The target was an integrase DNA-binding domain-containing protein from Rhodobacterales, and the sequence used may cover just one domain of it. The binder was a nanobody of 120 residues.

Target sequence: MATLNPNTHVLLDGEVKVYKRPNSKRWQATFKIDEHWIRISTGKRDLEEAKTVAREQYLDYRFRAKHDLTVVTKRFEDVAL

Starting nanobody: QVQLQESGGGLVQAGGSLRLSCAASGRTSGLYPMAWFRQTPGKEREFVAAIGLKTGDTLYADSVKGRLTISRGNAKNTVSLQMNVLKPDDTAVYYCAALDKRVPFRFAYWGQGTQVTVSS

Backbone model:
Amino acid sequence: MATLNPNTHVLLDGEVKVYKRPNSKRWQATFKIDEHWIRISTGKRDLEEAKTVAREQYLDYRFRAKHDLTVVTKRFEDVAL
Amino acid sequence: QVQLQESGGGLVQAGGSLRLSCAASGRTSGLYPMAWFRQTPGKEREFVAAIGLKTGDTLYADSVKGRLTISRGNAKNTVSLQMNVLKPDDTAVYYCAALDKRVPFRFAYWGQGTQVTVSS
Repeated sequence: MATLNPNTHVLLDGEVKVYKRPNSKRWQATFKIDEHWIRISTGKRDLEEAKTVAREQYLDYRFRAKHDLTVVTKRFEDVAL
Repeated sequence: QVQLQESGGGLVQAGGSLRLSCAASGRTSGLYPMAWFRQTPGKEREFVAAIGLKTGDTLYADSVKGRLTISRGNAKNTVSLQMNVLKPDDTAVYYCAALDKRVPFRFAYWGQGTQVTVSS
């Protein structure tokens, strides 16, 4: 019998979604910042750890959107350094 | 480096209030939000509230909306957490944390924590 496969968890009043595709071992996160959807991998197999990463990523993006984004668009690490 | 120092924790009866403070020192020019987290033994650290240091924009966890208020303090790079109508479930070590624009995508700096104990 097929059952519901809830691979999606919603945080912060719907601002953050944590989800896993059936063929994936690690949780993904998605959230909307200024009309743009951001999608990231949490790098975590454990749901609660993934939720923690997702919240922190959202907080970083959300608060950075109020600042000059030029810092965000460049890799800080560069092998040529 | 940035150092974060919390203060204001203590013992309070249910229904009471506490005001926590956190001051950032060191290379603070890159900080853009400061936040509070809390942790009870055996559980994962829980987000409580965050505030943008320059914008004043705030975000709260659902579990604390209406009872806890984060604000910028009088001193530069200081935040406060006003905690009202406290419940035994609010008992935890409260940590101050900060994001730095040079270390994106994770809270780079954490304080040592301050204990809040709410007796029934």

The site lay mainly on a helical stretch of the target, from Glu48 to His67, with loop residues Leu12, Asp13 and Leu69 nearby. It mixed greasy side chains, such as Leu59 and Phe63, with charged ones, such as Asp60, Arg62 and Arg64. All three binding loops of the nanobody, CDR1 to CDR3, reached it, as did part of the framework. Numbering runs sequentially along each chain, not by an antibody scheme.

Every structure and every effect on binding here came from computation, not from experiment. Each candidate was made from, and compared with, the best design so far, which I'll call the parent. Changes always refer to nanobody residues.

## Candidate 1

Relative to the parent, Gly52 to Trp with Leu59 to Gln, both in CDR2, seemed to disfavor complex formation in the model. Gly52 had only grazed the target's Phe63, while the binder's Leu59 had rested against the target's Tyr58, Leu59 and Arg62. The variant could not be placed reliably, so its contacts were unknown. Added bulk or lost greasy packing could have been responsible.

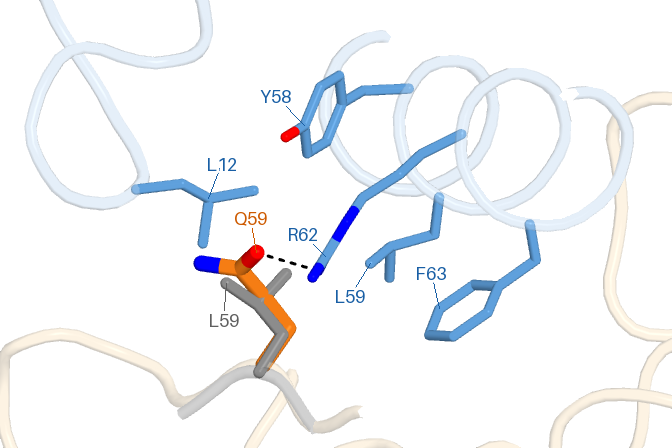
Leu59 to Gln near the target's Tyr58, Leu59 and Arg62, with the old side chain gray, the new one orange and target residues blue. These views use one predicted model apiece and draw its polar contacts as dashes; a bond that most other predictions lack is treated as absent in the text.

## Candidate 2

The variant with Lys101 to Arg and Pro104 to Arg, in CDR3, was predicted to bind more strongly than the parent. Lys101 had no lasting contact, whereas Arg101 made a backbone hydrogen bond with the target's Arg64. Pro104 had merely brushed the target; Arg104 formed a salt bridge with its Asp60 and lay against its Arg64, despite their like charges. These additions plausibly outweighed a lost hydrogen bond from the binder's Tyr32 to that same Asp60. Both changes were carried forward.

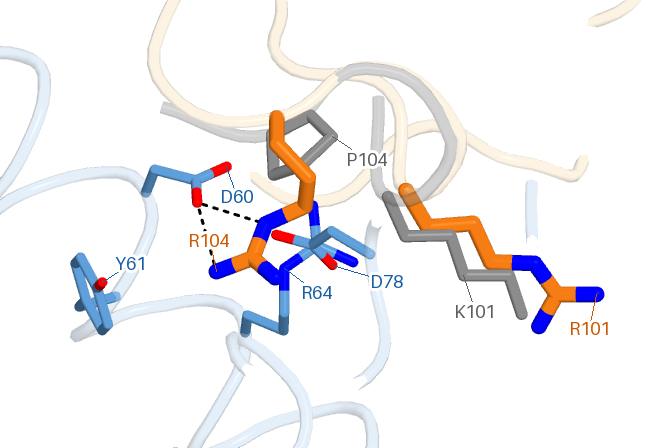
Pro104 to Arg and Lys101 to Arg, with the target's Asp60, Tyr61 and Arg64.

## Candidate 3

Introduced into CDR1, Tyr32 to Asp was a setback for predicted binding. The tyrosine had leaned on the target's Arg64 and His67, but the aspartate held on to nothing. A negative charge near an arginine might sound attractive, yet the broad ring apparently offered more.

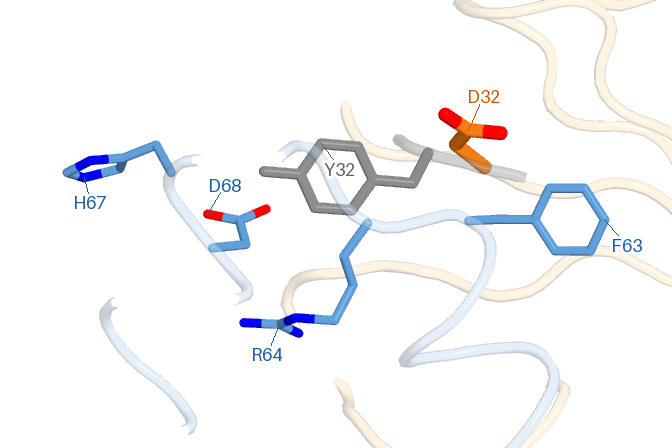
Tyr32 to Asp beside the target's Phe63, Arg64 and His67.

## Candidate 4

If I had to sum up the prediction for Tyr32 to Phe with Thr55 to Gly in a word, it'd be neutral. Phe32 lost the tyrosine's packing against the target's Arg64 and His67, and Gly55, in CDR2, gave up a faint touch on its Lys66. New backbone hydrogen bonds from CDR3 to the target's Arg64 may have compensated. The parent stayed.

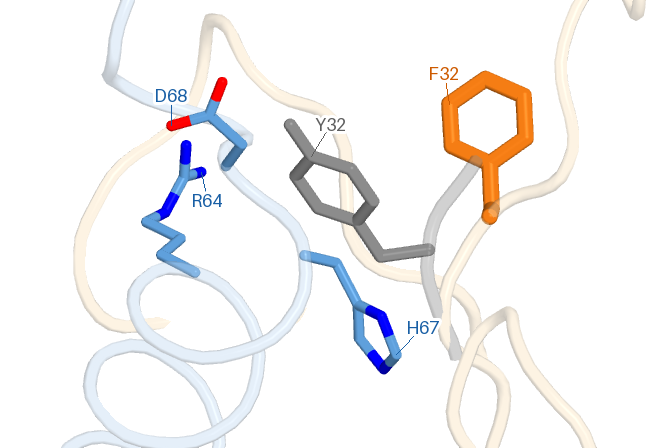
Tyr32 to Phe near the target's Arg64, His67 and Asp68.

## Candidate 5

With Phe107 changed to Ser in CDR3, the binder was expected to bind far less strongly. The phenylalanine had covered the target's Glu56 and Leu59 and made a backbone hydrogen bond with that glutamate. No trustworthy pose emerged with serine. Since this change came alone, I took the large hydrophobic ring to be an anchor that a small polar group could not replace.

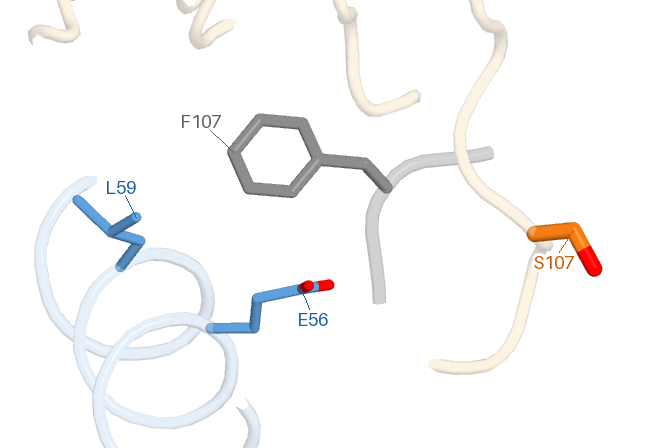
Phe107 to Ser, with the variant laid onto the earlier design's pose, by the target's Glu56 and Leu59.

## Candidate 6

When binding was computed for Leu59 to Gly with Arg104 to Gly, it came out far weaker than the parent's. The leucine's packing on the target's Tyr58 and Arg62 and the arginine's salt bridge to its Asp60 both depended on side chains that glycine lacks. Glycine can also loosen loops. The model found no convincing arrangement, and I couldn't divide the blame.

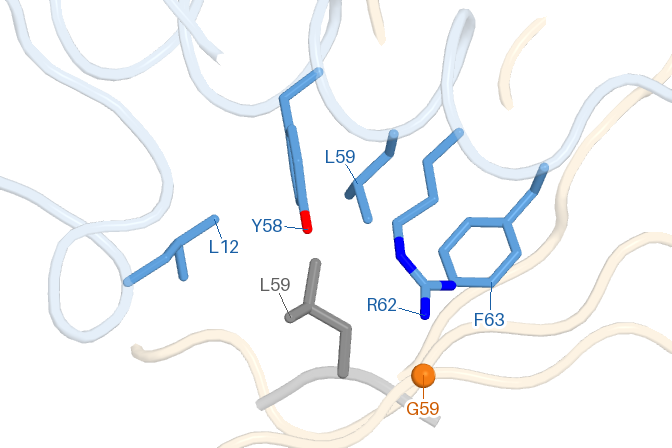
Leu59 to Gly facing the target's Tyr58, Leu59, Arg62 and Phe63.

## Candidate 7

Together in CDR3, Asp100 to Tyr and Phe105 to Val seemed to disfavor the modelled complex heavily. Asp100 had hardly reached the target's Arg64, but Phe105 had spread across its Gln57, Asp60 and Tyr61. Again the pose was uncertain. Valine was probably too short to cover that surface, although the bulky new tyrosine could also have interfered.

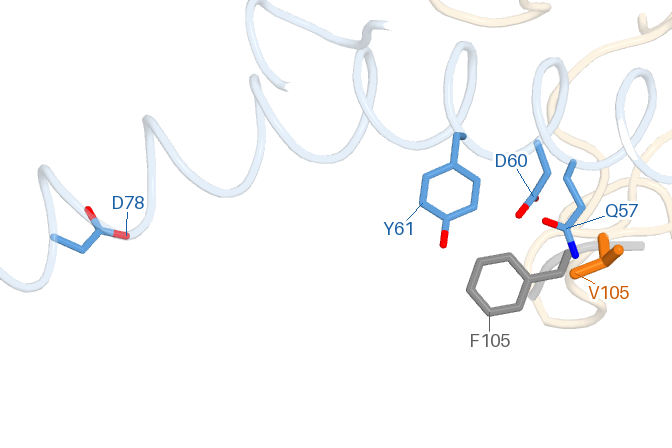
Phe105 to Val alongside the target's Gln57, Asp60 and Tyr61.

## Candidate 8

It seemed from the prediction that the variant with Pro33 to Ala, in CDR1, and Arg106 to Lys, in CDR3, bound more strongly than the parent. Ala33 sat on the target's Phe63 just as proline had, and Lys106 remained peripheral, so their own contacts explained little. Perhaps the loops resettled: among several gains and losses, the binder's Tyr32 recovered its hydrogen bond to the target's Asp60, and Leu99 reached the target's Phe63. Both changes entered the parent.

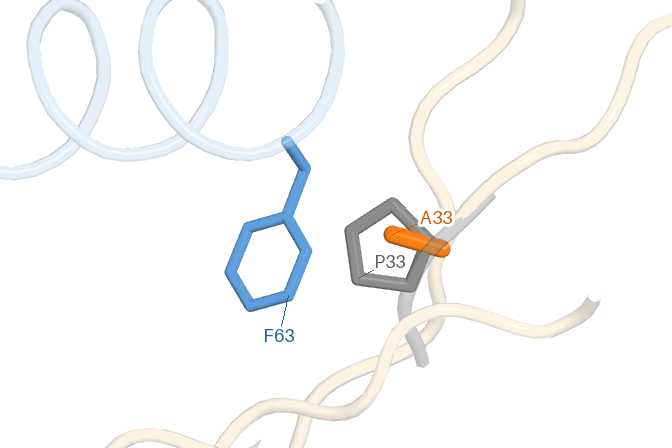
Pro33 to Ala next to the target's Phe63.

## Candidate 9

In CDR3, Leu99 to Met with Val103 to Ile was a neutral change for computed binding. Leu99 had touched the target's Asp60 and Phe63; methionine kept the first and traded the second for the target's Leu59. Ile103 lost valine's backbone hydrogen bond to the target's Arg64. These similar hydrophobic side chains appeared to be tolerated, but they were not kept.

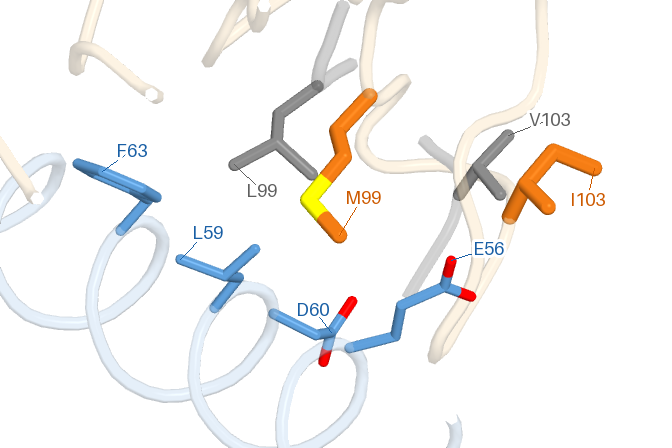
Leu99 to Met and Val103 to Ile, with the target's Leu59, Asp60 and Phe63.

## Candidate 10

For Ile51 to Val, in CDR2, with Leu99 to Val, the one-word forecast was worse. Position 51 only skimmed the target's Phe63 either way. Val99 kept the target's Asp60 but lost its Phe63, without the replacement contact that methionine had found. Shorter reach may have mattered, though the two changes weren't separated.

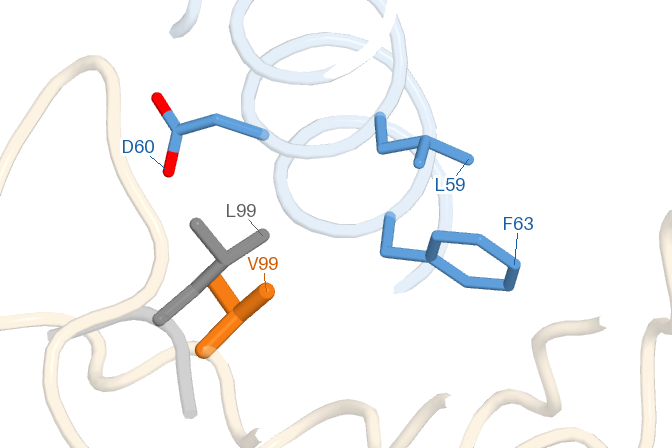
Leu99 to Val near the target's Leu59, Asp60 and Phe63.

## Candidate 11

Given Ala50 to Met in CDR2, the binder was expected to hold the target less strongly. Alanine had met the target's Phe63, and methionine added the target's Leu59. But the binder's Thr58 lost its backbone hydrogen bond to the target's Arg62, and other packing shifted. I inferred that the larger side chain crowded an already snug spot.

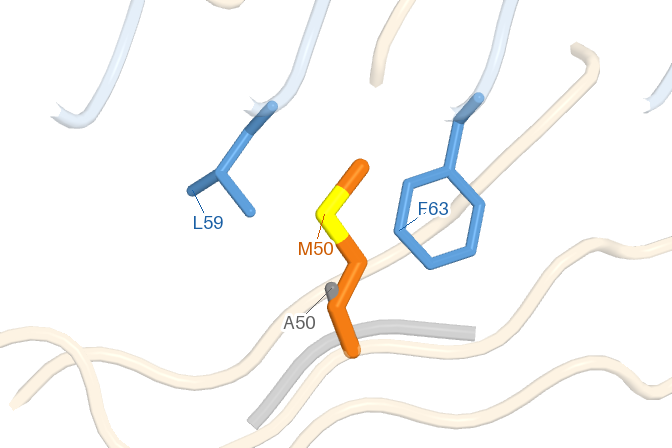
Ala50 to Met against the target's Leu59 and Phe63.

## Candidate 12

Assessed for binding, the variant with Gly52 to Ser and Leu59 to Thr was predicted to fall below the parent. Ser52 gained packing on the target's Phe63 and a hydrogen bond to its His67. Thr59 exchanged leucine's packing on the target's Tyr58 and Arg62 for contact with its Leu59 and a hydrogen bond to that arginine. Elsewhere, the binder's Arg45 lost a salt bridge to the target's Glu56. The new polar bonds may not have repaid those losses and the cost of shedding water.

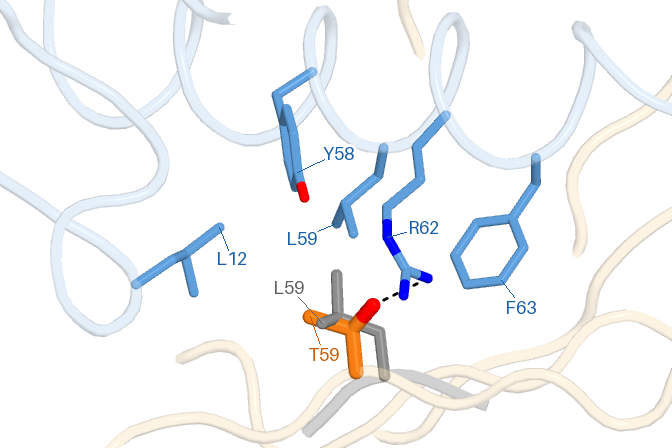
Leu59 to Thr among the target's Tyr58, Leu59 and Arg62.

## Candidate 13

Relative to the parent, Tyr32 to Phe on its own seemed to favor complex formation in the model. Removing the hydroxyl cost hydrogen bonds to the target's Asp60 and Arg64, but the ring kept the target's Phe63, Arg64 and His67 and added its Leu69. Packing apparently counted for more here. The same change had been part of a neutral pair in candidate 4, so either Thr55 to Gly or the different parent may have masked its benefit. Phe32 was carried forward.

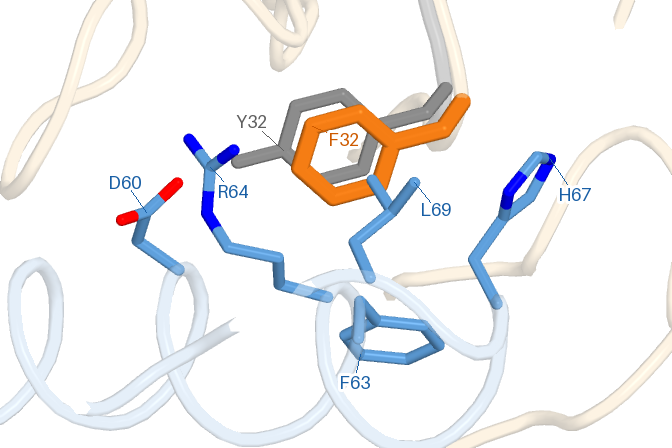
Tyr32 to Phe with the target's Phe63, Arg64, His67 and Leu69.

## Candidate 14

The variant with Ala50 to Met and Leu59 to Ile appeared, by prediction, to bind less strongly than the parent. Both new side chains kept the earlier contacts, on the target's Phe63 and, for Ile59, its Arg62, and both added the target's Leu59. Those contacts didn't explain the decline, but methionine was the suspect, having already done poorly alone.

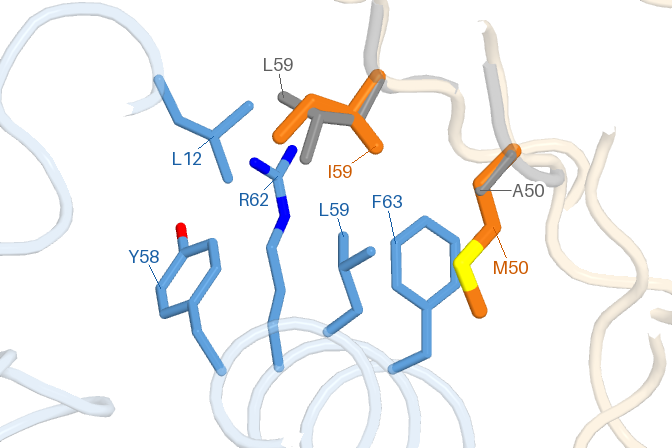
Leu59 to Ile and Ala50 to Met by the target's Leu59, Arg62 and Phe63.

## Candidate 15

Ala50 to Met, paired with Val103 to Arg, was a setback for modelled binding. Met50 again added the target's Leu59 to its Phe63, and Arg103 simply preserved valine's backbone hydrogen bond to the target's Arg64. The framework's Phe37 and Glu44 lost packing on target glutamates. That fitted crowding by methionine, leaving arginine's own effect unresolved.

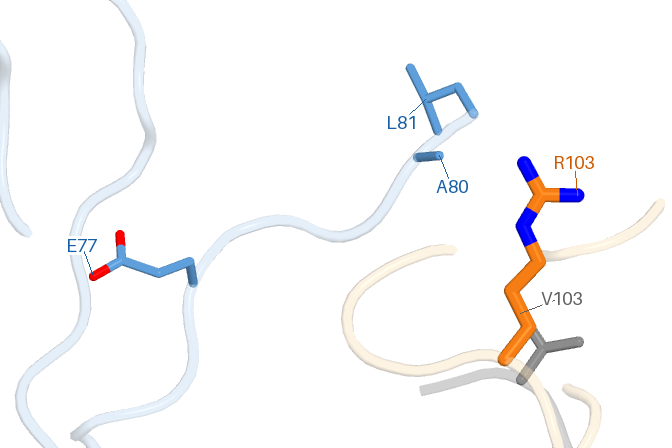
Val103 to Arg with the target's Glu77, Ala80 and Leu81.

## Candidate 16

My word for the computed effect of Leu59 to Ile alone would be neutral. Isoleucine lay against the target's Arg62 and Phe63 as leucine had, suggesting that either hydrophobic shape would serve. This also pointed to Met50 as the trouble in candidate 14. The parent kept its leucine.

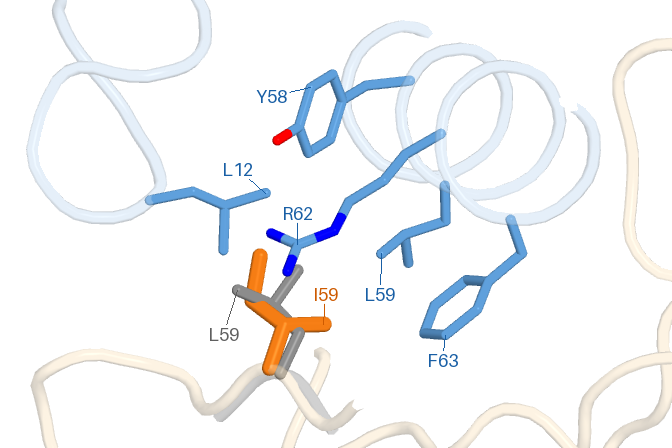
Leu59 to Ile beside the target's Arg62 and Phe63.

## Candidate 17

Carrying Leu59 to Glu and Lys106 to Trp, the binder was expected to bind less strongly. Glu59 touched the target's Leu59 and Phe63 but lost its Arg62, forming no salt bridge. Lys106 had scarcely met the target's Asp60, while Trp106 reached its Val79 and Leu81, outside the main site. Putting a charge against greasy residues was a plausible cost, though tryptophan may have contributed.

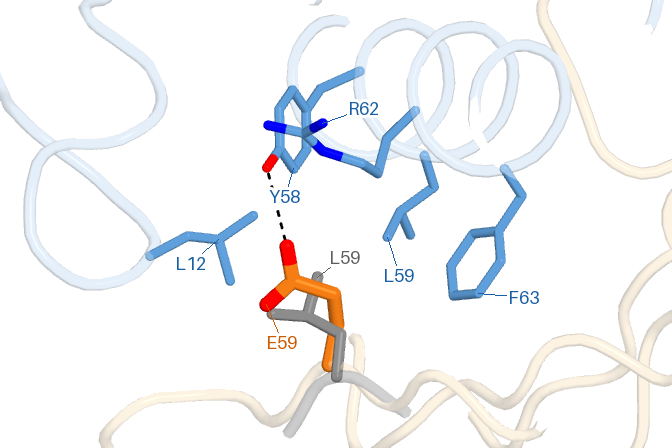
Leu59 to Glu facing the target's Leu59, Arg62 and Phe63.

## The resulting design

The best design overall was candidate 13, which combined Tyr32 to Phe, Pro33 to Ala, Lys101 to Arg, Pro104 to Arg and Arg106 to Lys. It was predicted to bind far better than the starting nanobody, with moderate confidence in the modelled interface.

Final nanobody: QVQLQESGGGLVQAGGSLRLSCAASGRTSGLFAMAWFRQTPGKEREFVAAIGLKTGDTLYADSVKGRLTISRGNAKNTVSLQMNVLKPDDTAVYYCAALDRRVRFKFAYWGQGTQVTVSS

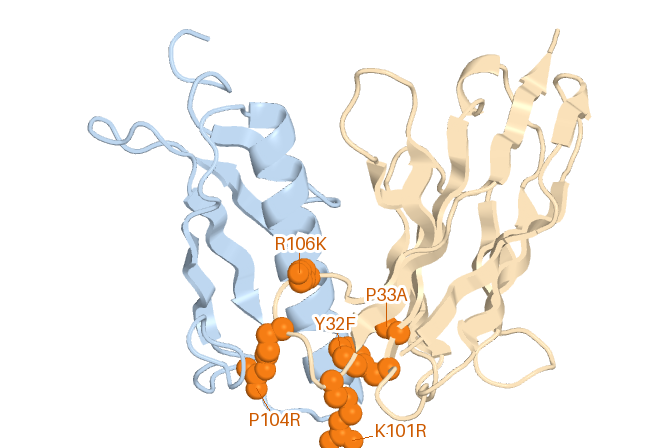
The whole final complex, with the target pale blue, the binder pale orange and side chains that differ from the start as orange spheres.

So what did this target want? The predictions favored aromatic rings along its helix: the binder's Phe107 over the target's Glu56 and Leu59, Phe32 among the target's Phe63, Arg64, His67 and Leu69, and probably Phe105 by its Gln57 and Tyr61. They favored small residues at binder positions 33 and 50, facing the target's Phe63, with leucine or isoleucine at binder position 59 and leucine or perhaps methionine at 99.

Arginines at binder positions 101 and 104 were favored as a pair near the target's Arg64, although the salt bridge to its Asp60 was absent from the final model. The binder's Asp57 and Lys65 kept salt bridges with the target's Arg62 and Asp13, but were never varied.

The predictions argued against methionine at binder position 50 and against trading the rings for small side chains. Every candidate with glycine or a polar residue at binder position 59 also fared worse, though always alongside another change. Close hydrophobic fit seemed to matter more than simply adding contacts.